# Substitutions in a minibinder against an RHS repeat protein

The target is an RHS repeat protein from Bacteroidales, possibly a single domain of it.

Target sequence: MSTLHYKYDEQGRKIKEITEYPVIGKSKVTVFSYKNNLLERKVEYDELGRKLTYTDYEYDETGLLTKETIRDPETSEVLRYSEYRNENGLNMEVMVYADLPTEKESIELRRITKSYDQNGNLLQLVSEELASSSSQSSFSESYEYI

Starting minibinder: EAEFAYIVLDALEFLRFFLSDDEYRELKERFIEIYEREGGGSEEAIRKAREVAMEFVRRVAERLRQ

A model of the two together, with the target as the first chain:
């Protein structure tokens, strides 16, 4: 069982999310930071003020997301990042990478590709796990509009 | 390779909420040691990484049952 609370700034943007798990005596506070009215950073903390997750966001000149970086909460080193390829204002592809301290180079984890109709409605999303041949988390979704 | 990385990332992300700072550091050090001894693409490294992840999951599960 959990409860959720939200806090907003004067502009109506979510700046804090509080999740309580009373049965196990734990809680999580998520803090959202903005730059130029775009979400720049998300940090989760536990009840002791200790960081749990640490995520940065980057955008192109038109305000479309281009990169999401998840960092180790202890060291701030990159652990995982995603690159978004956008065309004509639509996200066409997301590549997800691991960038672990155990590895010298980034490792491709997942590719998400999208197709759209002529009106910009999403027609198909294909998510491919790029890990081992036992990839059980790959999927596709198709959408129908009336 | 990618499977070793998945195991490490999933474990770190899931267990961070439940582990103390010392336990989280221990988990990272266990994964680094496996990689250094076995190489990240080997089946043995993958097997050992799963064992370490499950060991820490069991510690957390037992602690929560109290």
């Amino acid at each position: 069982m959990s409860t959720l609370h939200y806090k907003y700034d004067e502009q109506g943007r979510k700046i804090k999310e509080i999740t309580e798990y009373p049965v196990i005596g734990k809680s999580k506070v998520t803090v959202f930071s903005y730059k130029n009215n775009l979400l720049e950073r998300k940090v989760e903390y536990d009840e002791l003020g200790r960081k749990l997750t640490y995520t940065d966001y980057e955008y192109d000149e038109t305000g479309l997301l281009t990169k999401e970086t998840i960092r180790d909460p202890e060291t701030s080193e990159v652990l995982r990042y995603s690159e978004y390829r956008n065309e004509n204002g639509l996200n066409m592809e997301v590549m997800v990478y691991a960038d672990l301290p155990t590895e010298k180079e980034s490792i491709e984890l997942r590719r998400i590709t999208k197709s759209y109709d002529q009106n910009g409605n999403l027609l198909q999303l294909v998510s491919e796990e790029l890990a081992s041949s036992s990839s059980q988390s790959s999927f596709s979704e198709s959408y129908e509009y009336i | 390779e990618a499977e070793f990385a998945y195991i490490v990332l999933d474990a770190l992300e899931f267990l961070r909420f439940f582990l103390s700072d010392d336990e989280y550091r221990e988990l990272k050090e266990r994964f680094i040691e496996i990689y250094e001894r076995e190489g990240g693409g080997s089946e043995e490294a993958i097997r050992k990484a799963r064992e370490v992840a499950m060991e820490f999951v069991r510690r957390v599960a037992e602690r929560l049952r109290q």

Every structure and every effect on binding described here comes from computation, not from experiment.

Trial 1. E1M+L9V is applied to the starting design, the first running best, or parent. Binder Glu1 only grazes the target, while Leu9, in helix 1, lies against target Leu79, Arg80, Ala98 and Leu100. The pair is expected to enhance affinity and is carried forward. Met1 meets target Glu103 and Ile107, and Val9 keeps Leu79 and Arg80. Binder Phe4 and Ala5 gain contact with target Leu100 and Ile107, respectively. The shorter valine may let the helix settle closer, though neither substitution is tested alone.

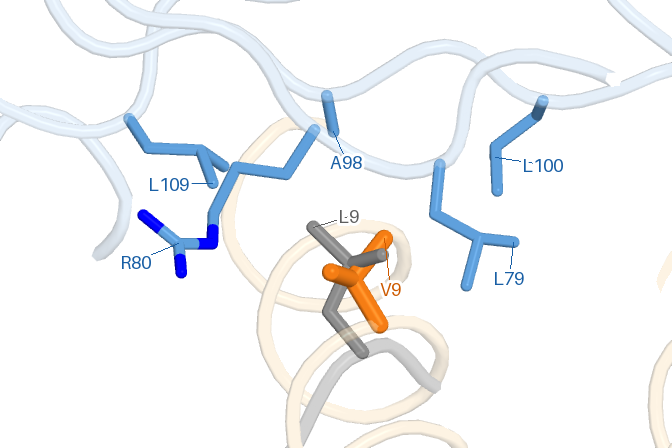
L9V near target Leu79, Arg80, Ala98 and Leu100, with the old side chain gray, the new one orange and target residues blue. Only one of the repeated predictions is pictured each time, with dashes for its possible hydrogen bonds; the discussion ignores those that don't recur across predictions.

Trial 2. E13I replaces a helix 1 glutamate that touches target Ile70 and forms a salt bridge with target Arg80. The variant is superior by the score and becomes the parent. Ile13 gives up the bridge but rests against both residues. A nonpolar side chain probably suits Ile70 and the aliphatic stem of Arg80 better than a carboxylate, which is costly to strip of water.

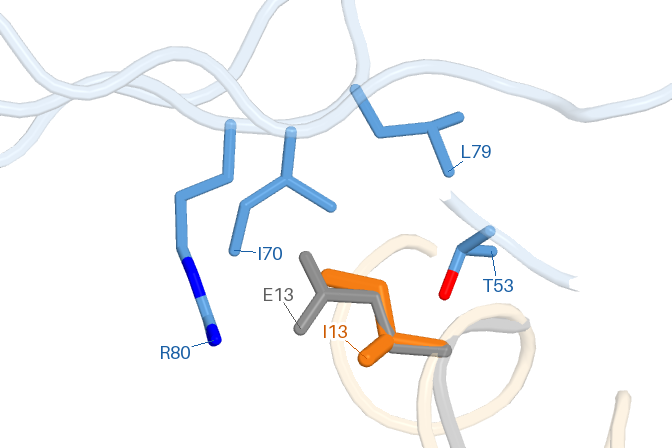
E13I among target Thr53, Ile70, Leu79 and Arg80.

Trial 3. E3D+D10E+D21E changes the lengths of acidic side chains. Binder Glu3 has a backbone hydrogen bond with target Ala131, Asp10 brushes Arg80, and Asp21 pairs with Arg50. Predicted affinity is about the same, so the parent stays. Asp3 hydrogen-bonds to target Ser133 and Glu10 bridges to Arg80, but Glu21 touches Arg50 without a salt bridge. Gains and losses may cancel.

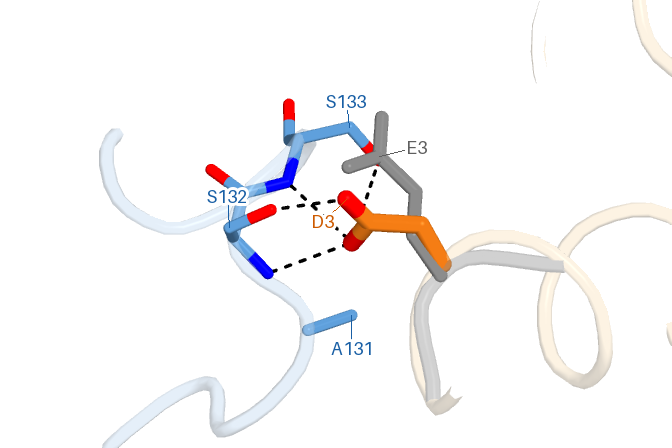
E3D beside target Ala131, Ser132 and Ser133.

Trial 4. In A5I+I13E+L19M, binder Ala5 starts against target Leu100 and Ile107, Ile13 against Ile70 and Arg80, and Leu19 bonds to Arg50 through its backbone. The variant is expected to be a much weaker binder and is dropped. Met19 keeps the backbone bond, and Glu13 restores the bridge to Arg80 but leaves Ile70. Ile5 reaches target Ala98 and Leu109, while both it and binder Phe4 lose Leu100. Undoing trial 2 probably hurts, and bulk at position 5 may also shift the helix.

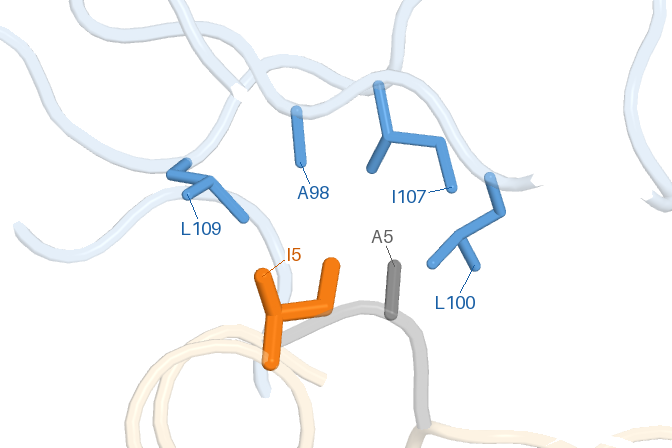
A5I with target Ala98, Leu100, Ile107 and Leu109.

Trial 5. F14G+E43D alters binder residues in helices 1 and 3 that have no lasting contact with the target. The score is essentially level, and the parent is retained. Neither new residue engages the target, which likely explains the indifference. Glycine tends to destabilize helices, a cost an interface comparison may miss.

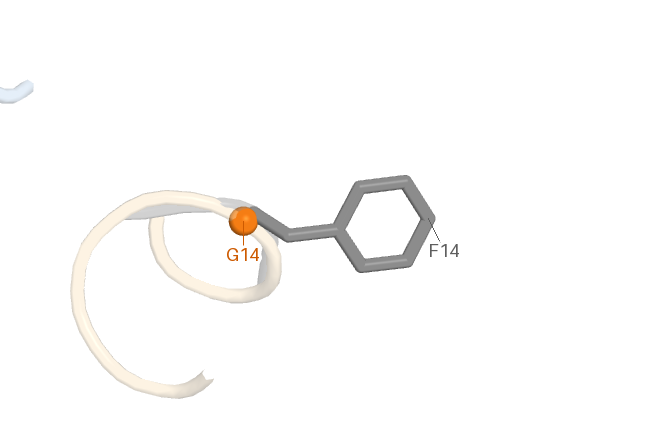
F14G, with no target residue close enough to draw.

Trial 6. A2M+F18W+D21R replaces binder Ala2, which sits against target Ala131, Phe18, which leans on Lys26, and Asp21, the partner of Arg50. The calculation strongly disfavors the combination, and it is discarded. The complex cannot be modelled reliably, so the new contacts are unknown. Repulsion between binder Arg21 and target Arg50, or crowding by the other enlarged side chains, could be responsible.

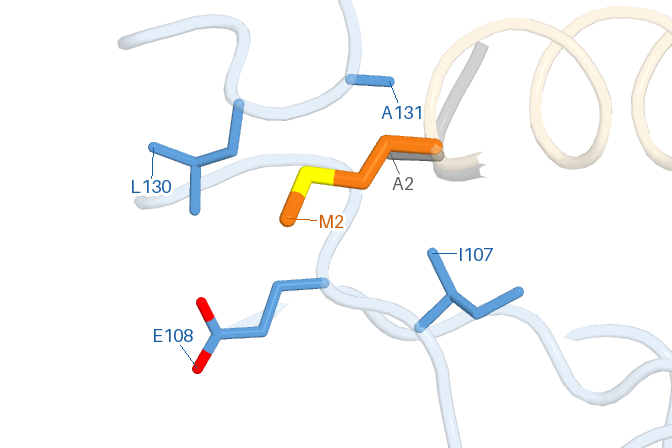
A2M near target Ile107, Glu108, Leu130 and Ala131.

Trial 7. Y6R+A11S+I46V changes binder Tyr6, which touches target Leu109 and Ala131, along with Ala11 and Ile46, which make no steady contact. The result is expected to be a stronger binder and takes over as parent. Arg6 keeps only Ala131, and Ser11 and Val46 stay off the target. Binder Asp10 gains a salt bridge with target Arg80, and Val9 trades Arg80 for Ala98. A small repositioning of helix 1 may explain the gain, but no single substitution can be credited.

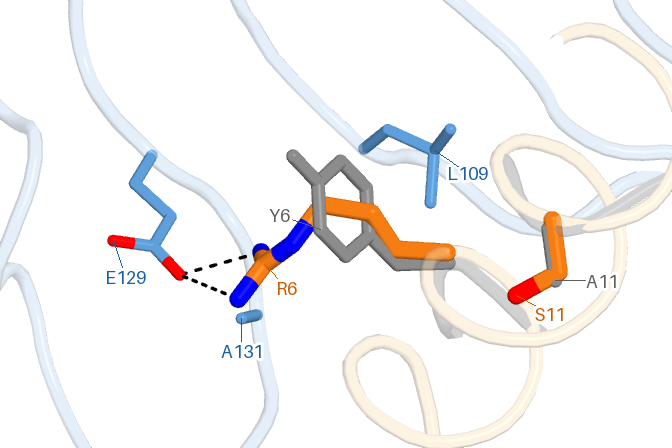
Y6R and A11S, with target Leu109, Glu129 and Ala131.

Trial 8. L64Q puts a polar residue in helix 3, where binder Leu64 touches target Ile24. Expected affinity hardly moves, and the parent stands. Gln64 still touches Ile24, suggesting that this contact does not need a fully nonpolar side chain.

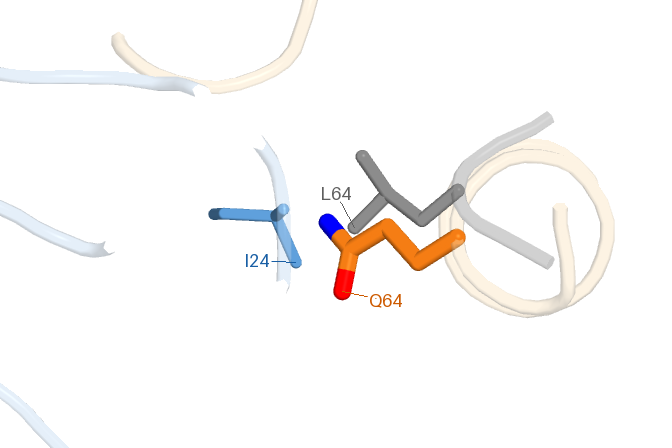
L64Q next to target Ile24.

Trial 9. Before M1S+R6N+D21E, binder Met1 skims target Ile107, Arg6 touches Ala131, and Asp21 bridges to Arg50. The variant is inferior by the score and is set aside. Ser1 remains marginal, Asn6 moves to target Leu109, and Glu21 loses the salt bridge. Since D21E was tolerated in trial 3, albeit with possible compensation, the change at position 6 may matter as well.

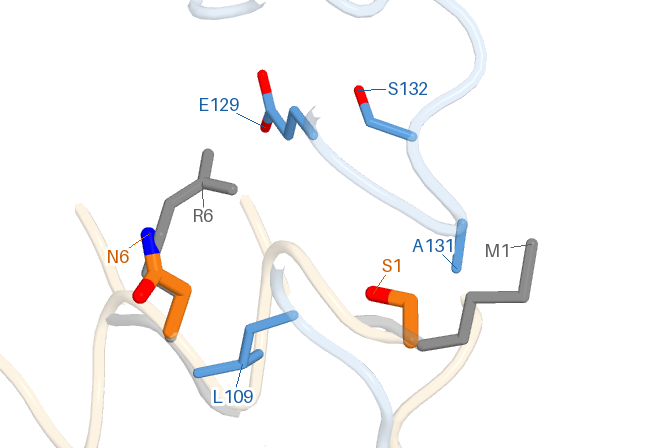
R6N and M1S, with target Leu109, Glu129, Ala131 and Ser132.

Trial 10. S20D adds a charge in the loop after helix 1, where binder Ser20 makes glancing contact with target Arg50. The calculation shows no real preference, so the parent is kept. Asp20 is just as peripheral and forms no salt bridge. A nearby opposite charge apparently adds little without suitable geometry.

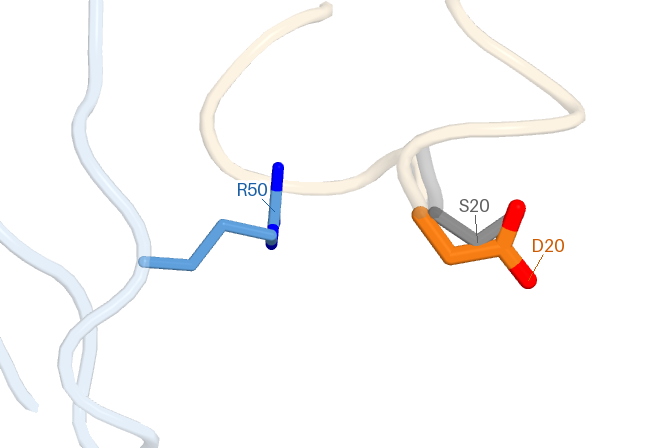
S20D near target Arg50.

Trial 11. M1L+V9L+E38D acts on binder Met1, at the fringe of target Ile107, Val9, against Leu79 and Ala98, and Glu38, which has no steady partner. It is expected to reduce affinity sharply and is not kept. Leu1 touches target Glu103 and Ile107, and Leu9 reaches Leu100. However, binder Phe4 and Val8 lose Leu100, and Ala5 loses Ile107. The longer Leu9 may prop the helix away from this patch, consistent with trial 1.

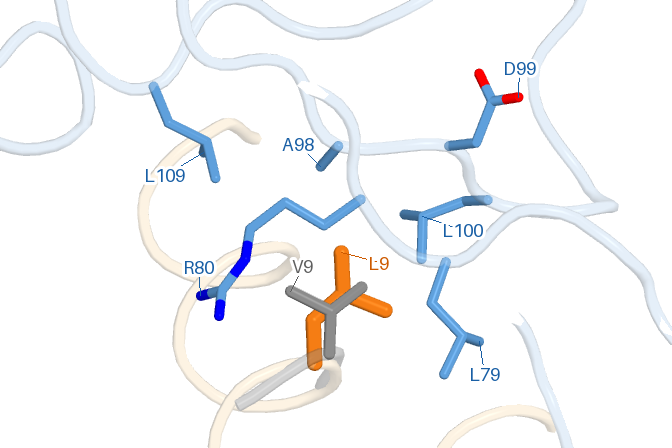
V9L among target Leu79, Arg80, Ala98 and Leu100.

Trial 12. In A2V+L19Q+Y35F, binder Ala2 initially touches target Ala131, the Leu19 backbone bonds to Arg50, and Tyr35 lies on Thr102 and Glu103, hydrogen-bonding to the latter. This design is expected to be a weaker binder, and the parent remains. Val2 adds contacts with target Ile107 and Leu109, and Gln19 preserves the backbone bond. Phe35 stays in place but lacks the hydroxyl that bonded to Glu103. That loss, or crowding at position 2, could account for the decline.

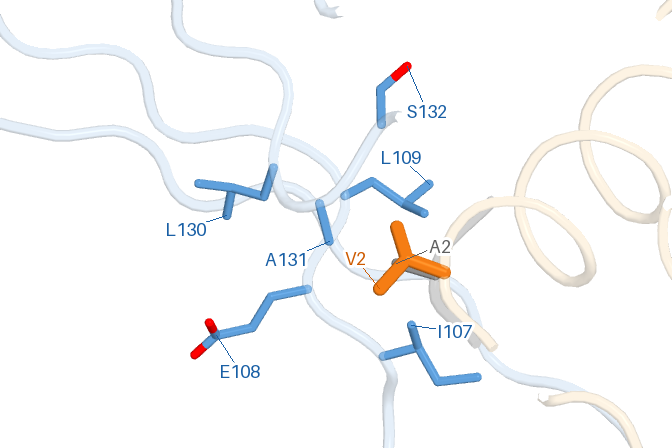
A2V beside target Ile107, Leu109 and Ala131.

Trial 13. L27M changes a binder residue in helix 2 with no persistent target contact. The two designs are comparable by the score, and the substitution is not adopted. Met27 also stays clear of the target, and the small contact shifts in helix 1 seem inconsequential.

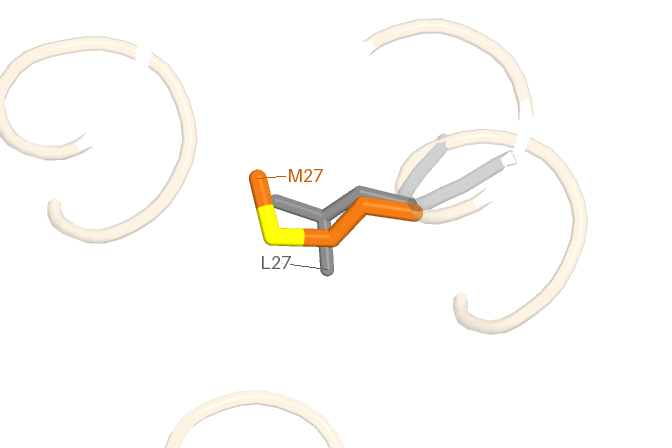
L27M, with no target residue near enough to show.

Trial 14. V9A+I13D shortens binder Val9, which contacts target Leu79 and Ala98, and Ile13, which covers Ile70 and Arg80. The pair is heavily disfavored by the calculation and goes no further. Ala9 scarcely reaches its neighbors, and Asp13 swaps its nonpolar contacts for a hydrogen bond to target Thr53. That bond probably cannot repay the loss of hydrophobic burial.

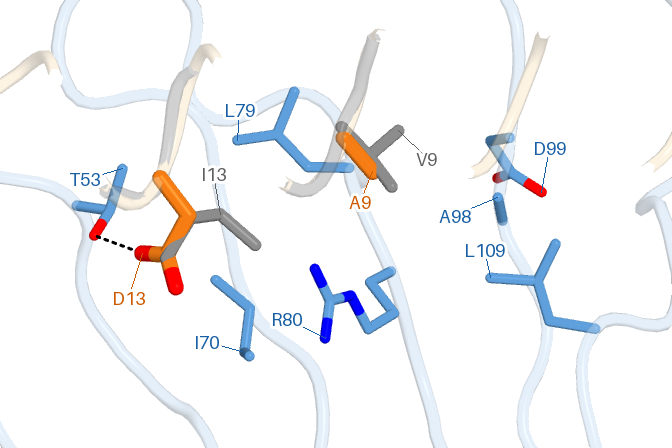
V9A and I13D, with target Thr53, Ile70, Leu79, Arg80 and Ala98.

Trial 15. A5P+R6Q+F17Y alters binder Ala5, against target Leu100 and Ile107, Arg6, against Ala131, and Phe17, which nestles among Tyr21, Lys26, Ser27, Lys28, Asp46 and Leu52. The variant is far inferior by the score and is abandoned. Pro5 loses Leu100, while Gln6 adds Leu109. Tyr17 hydrogen-bonds to the backbone of target Ser27 but loses Tyr21, Lys28 and the backbone bond to Lys26. Proline may distort the helix, and the added hydroxyl may displace the ring.

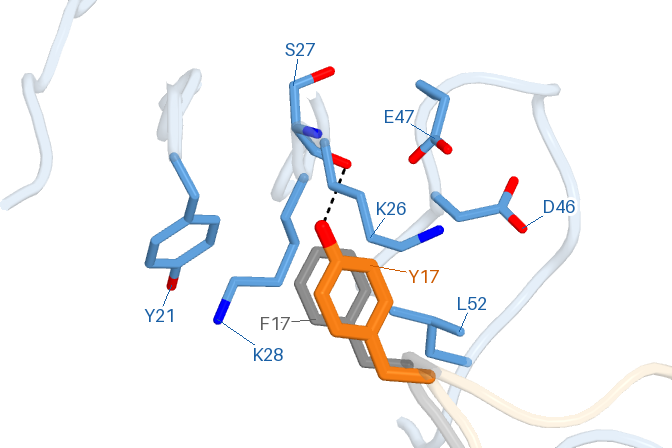
F17Y among target Tyr21, Lys26, Ser27, Lys28, Asp46 and Leu52.

Trial 16. A2L+R6E+V9L replaces binder Ala2 and Arg6, both on target Ala131, and Val9, on Leu79 and Ala98. A large reduction in affinity is expected, so the parent is unchanged. Leu2 adds target Leu109, and Glu6 sits near the like-charged Glu129. Leu9 again reaches Leu100 as binder Ala5 loses Ile107. Charge repulsion and excess bulk are both plausible causes.

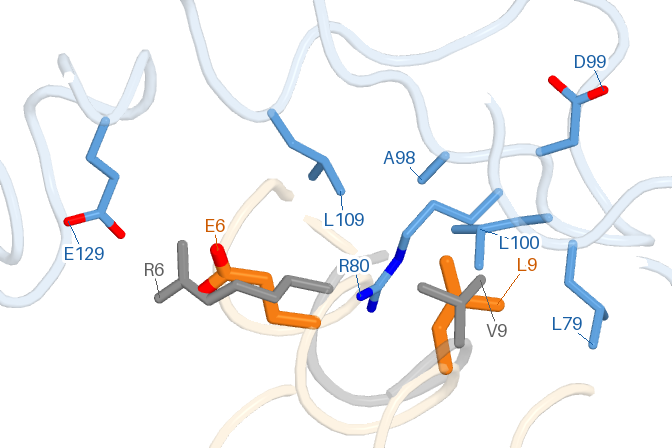
V9L and R6E, with target Leu79, Ala98, Leu100 and Glu129.

Trial 17. Y24W enlarges a helix 2 residue that rests on target Asp72, Pro73 and Glu74 and hydrogen-bonds to Asp72. The effect on predicted affinity is negligible, and Tyr24 is retained. Trp24 covers the same loop without the hydrogen bond, so aromatic contact may be what this site mainly needs.

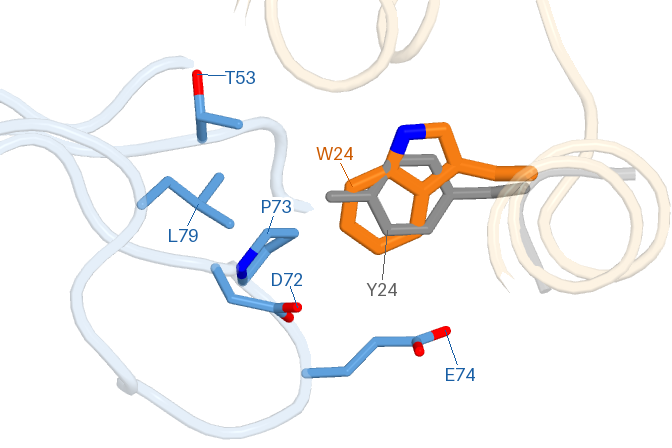
Y24W by target Asp72, Pro73 and Glu74.

Trial 18. M1Y+D10Q+I13Q changes binder Met1, lightly touching target Ile107, Asp10, bridged to Arg80, and Ile13, against Ile70 and Arg80. The variant is expected to bind much more weakly and is not carried forward. Tyr1 stays peripheral, Gln10 has no steady partner, and Gln13 makes only faint contact. Losing both the ionic and the nonpolar hold around Arg80 is the likely cause.

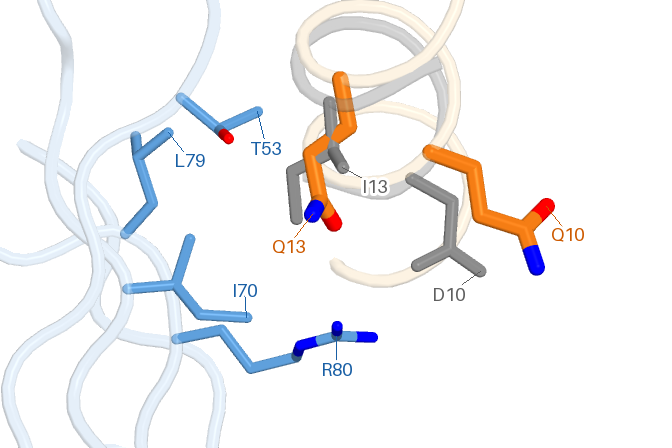
I13Q and D10Q, with target Thr53, Ile70, Leu79 and Arg80.

Trial 19. K28S replaces the binder's helix 2 lysine that forms salt bridges with target Asp72 and Glu74. It is disfavored by the calculation, and Lys28 stays. Ser28 makes no lasting contact, and binder Tyr24 slips off target Pro73 and Glu74. A new bridge from binder Arg16 to Glu74 apparently does not compensate, suggesting that the lysine helps anchor this acidic loop.

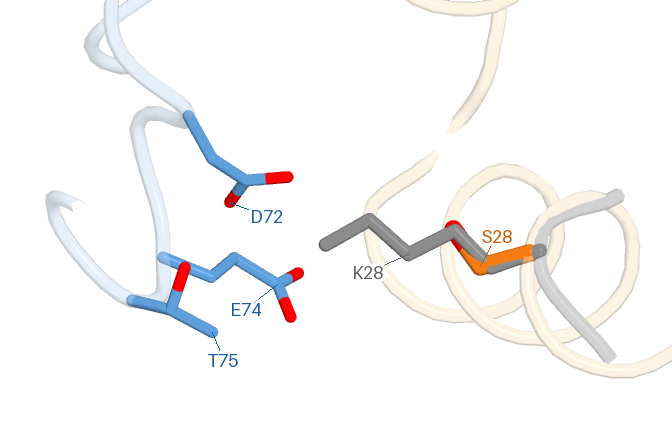
K28S near target Asp72, Glu74 and Thr75.

The best design overall comes from trial 7 and carries E1M+Y6R+L9V+A11S+E13I+I46V. It is far superior to the start by the score, and its interface is predicted with confidence.

Final sequence: MAEFARIVVDSLIFLRFFLSDDEYRELKERFIEIYEREGGGSEEAVRKAREVAMEFVRRVAERLRQ

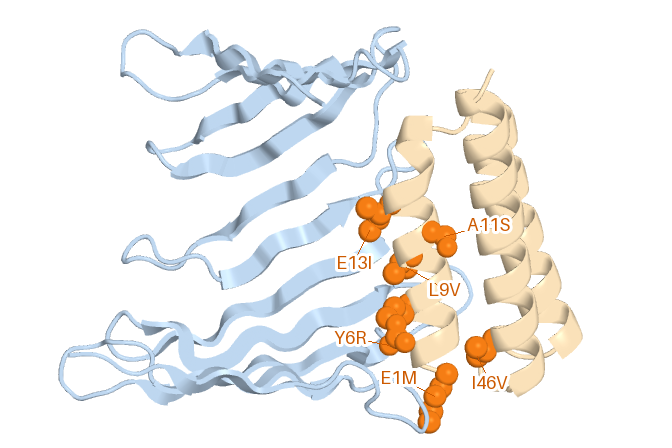
The final complex, with the target pale blue, the binder pale orange and side chains that differ from the start as orange spheres.

Against this target, the predictions favor a closely fitted, largely nonpolar face on binder helix 1. Ile13, covering target Ile70 and Arg80, has the most direct support. Designs also fare best with valine at position 9 against target Leu79 and Ala98, and alanines at positions 2 and 5, with Phe4 and Val8 resting on target Leu100. Binder Phe17 fills the site around target Tyr21, Lys26 and Leu52, while Arg16 and Leu19 make backbone hydrogen bonds to target Arg50.

Around this face, the predictions favor complementary charge, most clearly binder Lys28 facing target Asp72 and Glu74. The best design also pairs binder Arg25 with Glu74, Asp10 with Arg80 and Asp21 with Arg50. It has arginine at position 6, an aromatic ring at 24, and Tyr35 hydrogen-bonded to target Glu103.

The calculations argue against polar residues at binder position 13 and against removing the charge at 28. On the less certain evidence of combined substitutions, they also disfavor leucine or alanine at 9, bulk at 2 or 5, proline at 5, tyrosine at 17, and like charges facing target Glu129 or Arg50.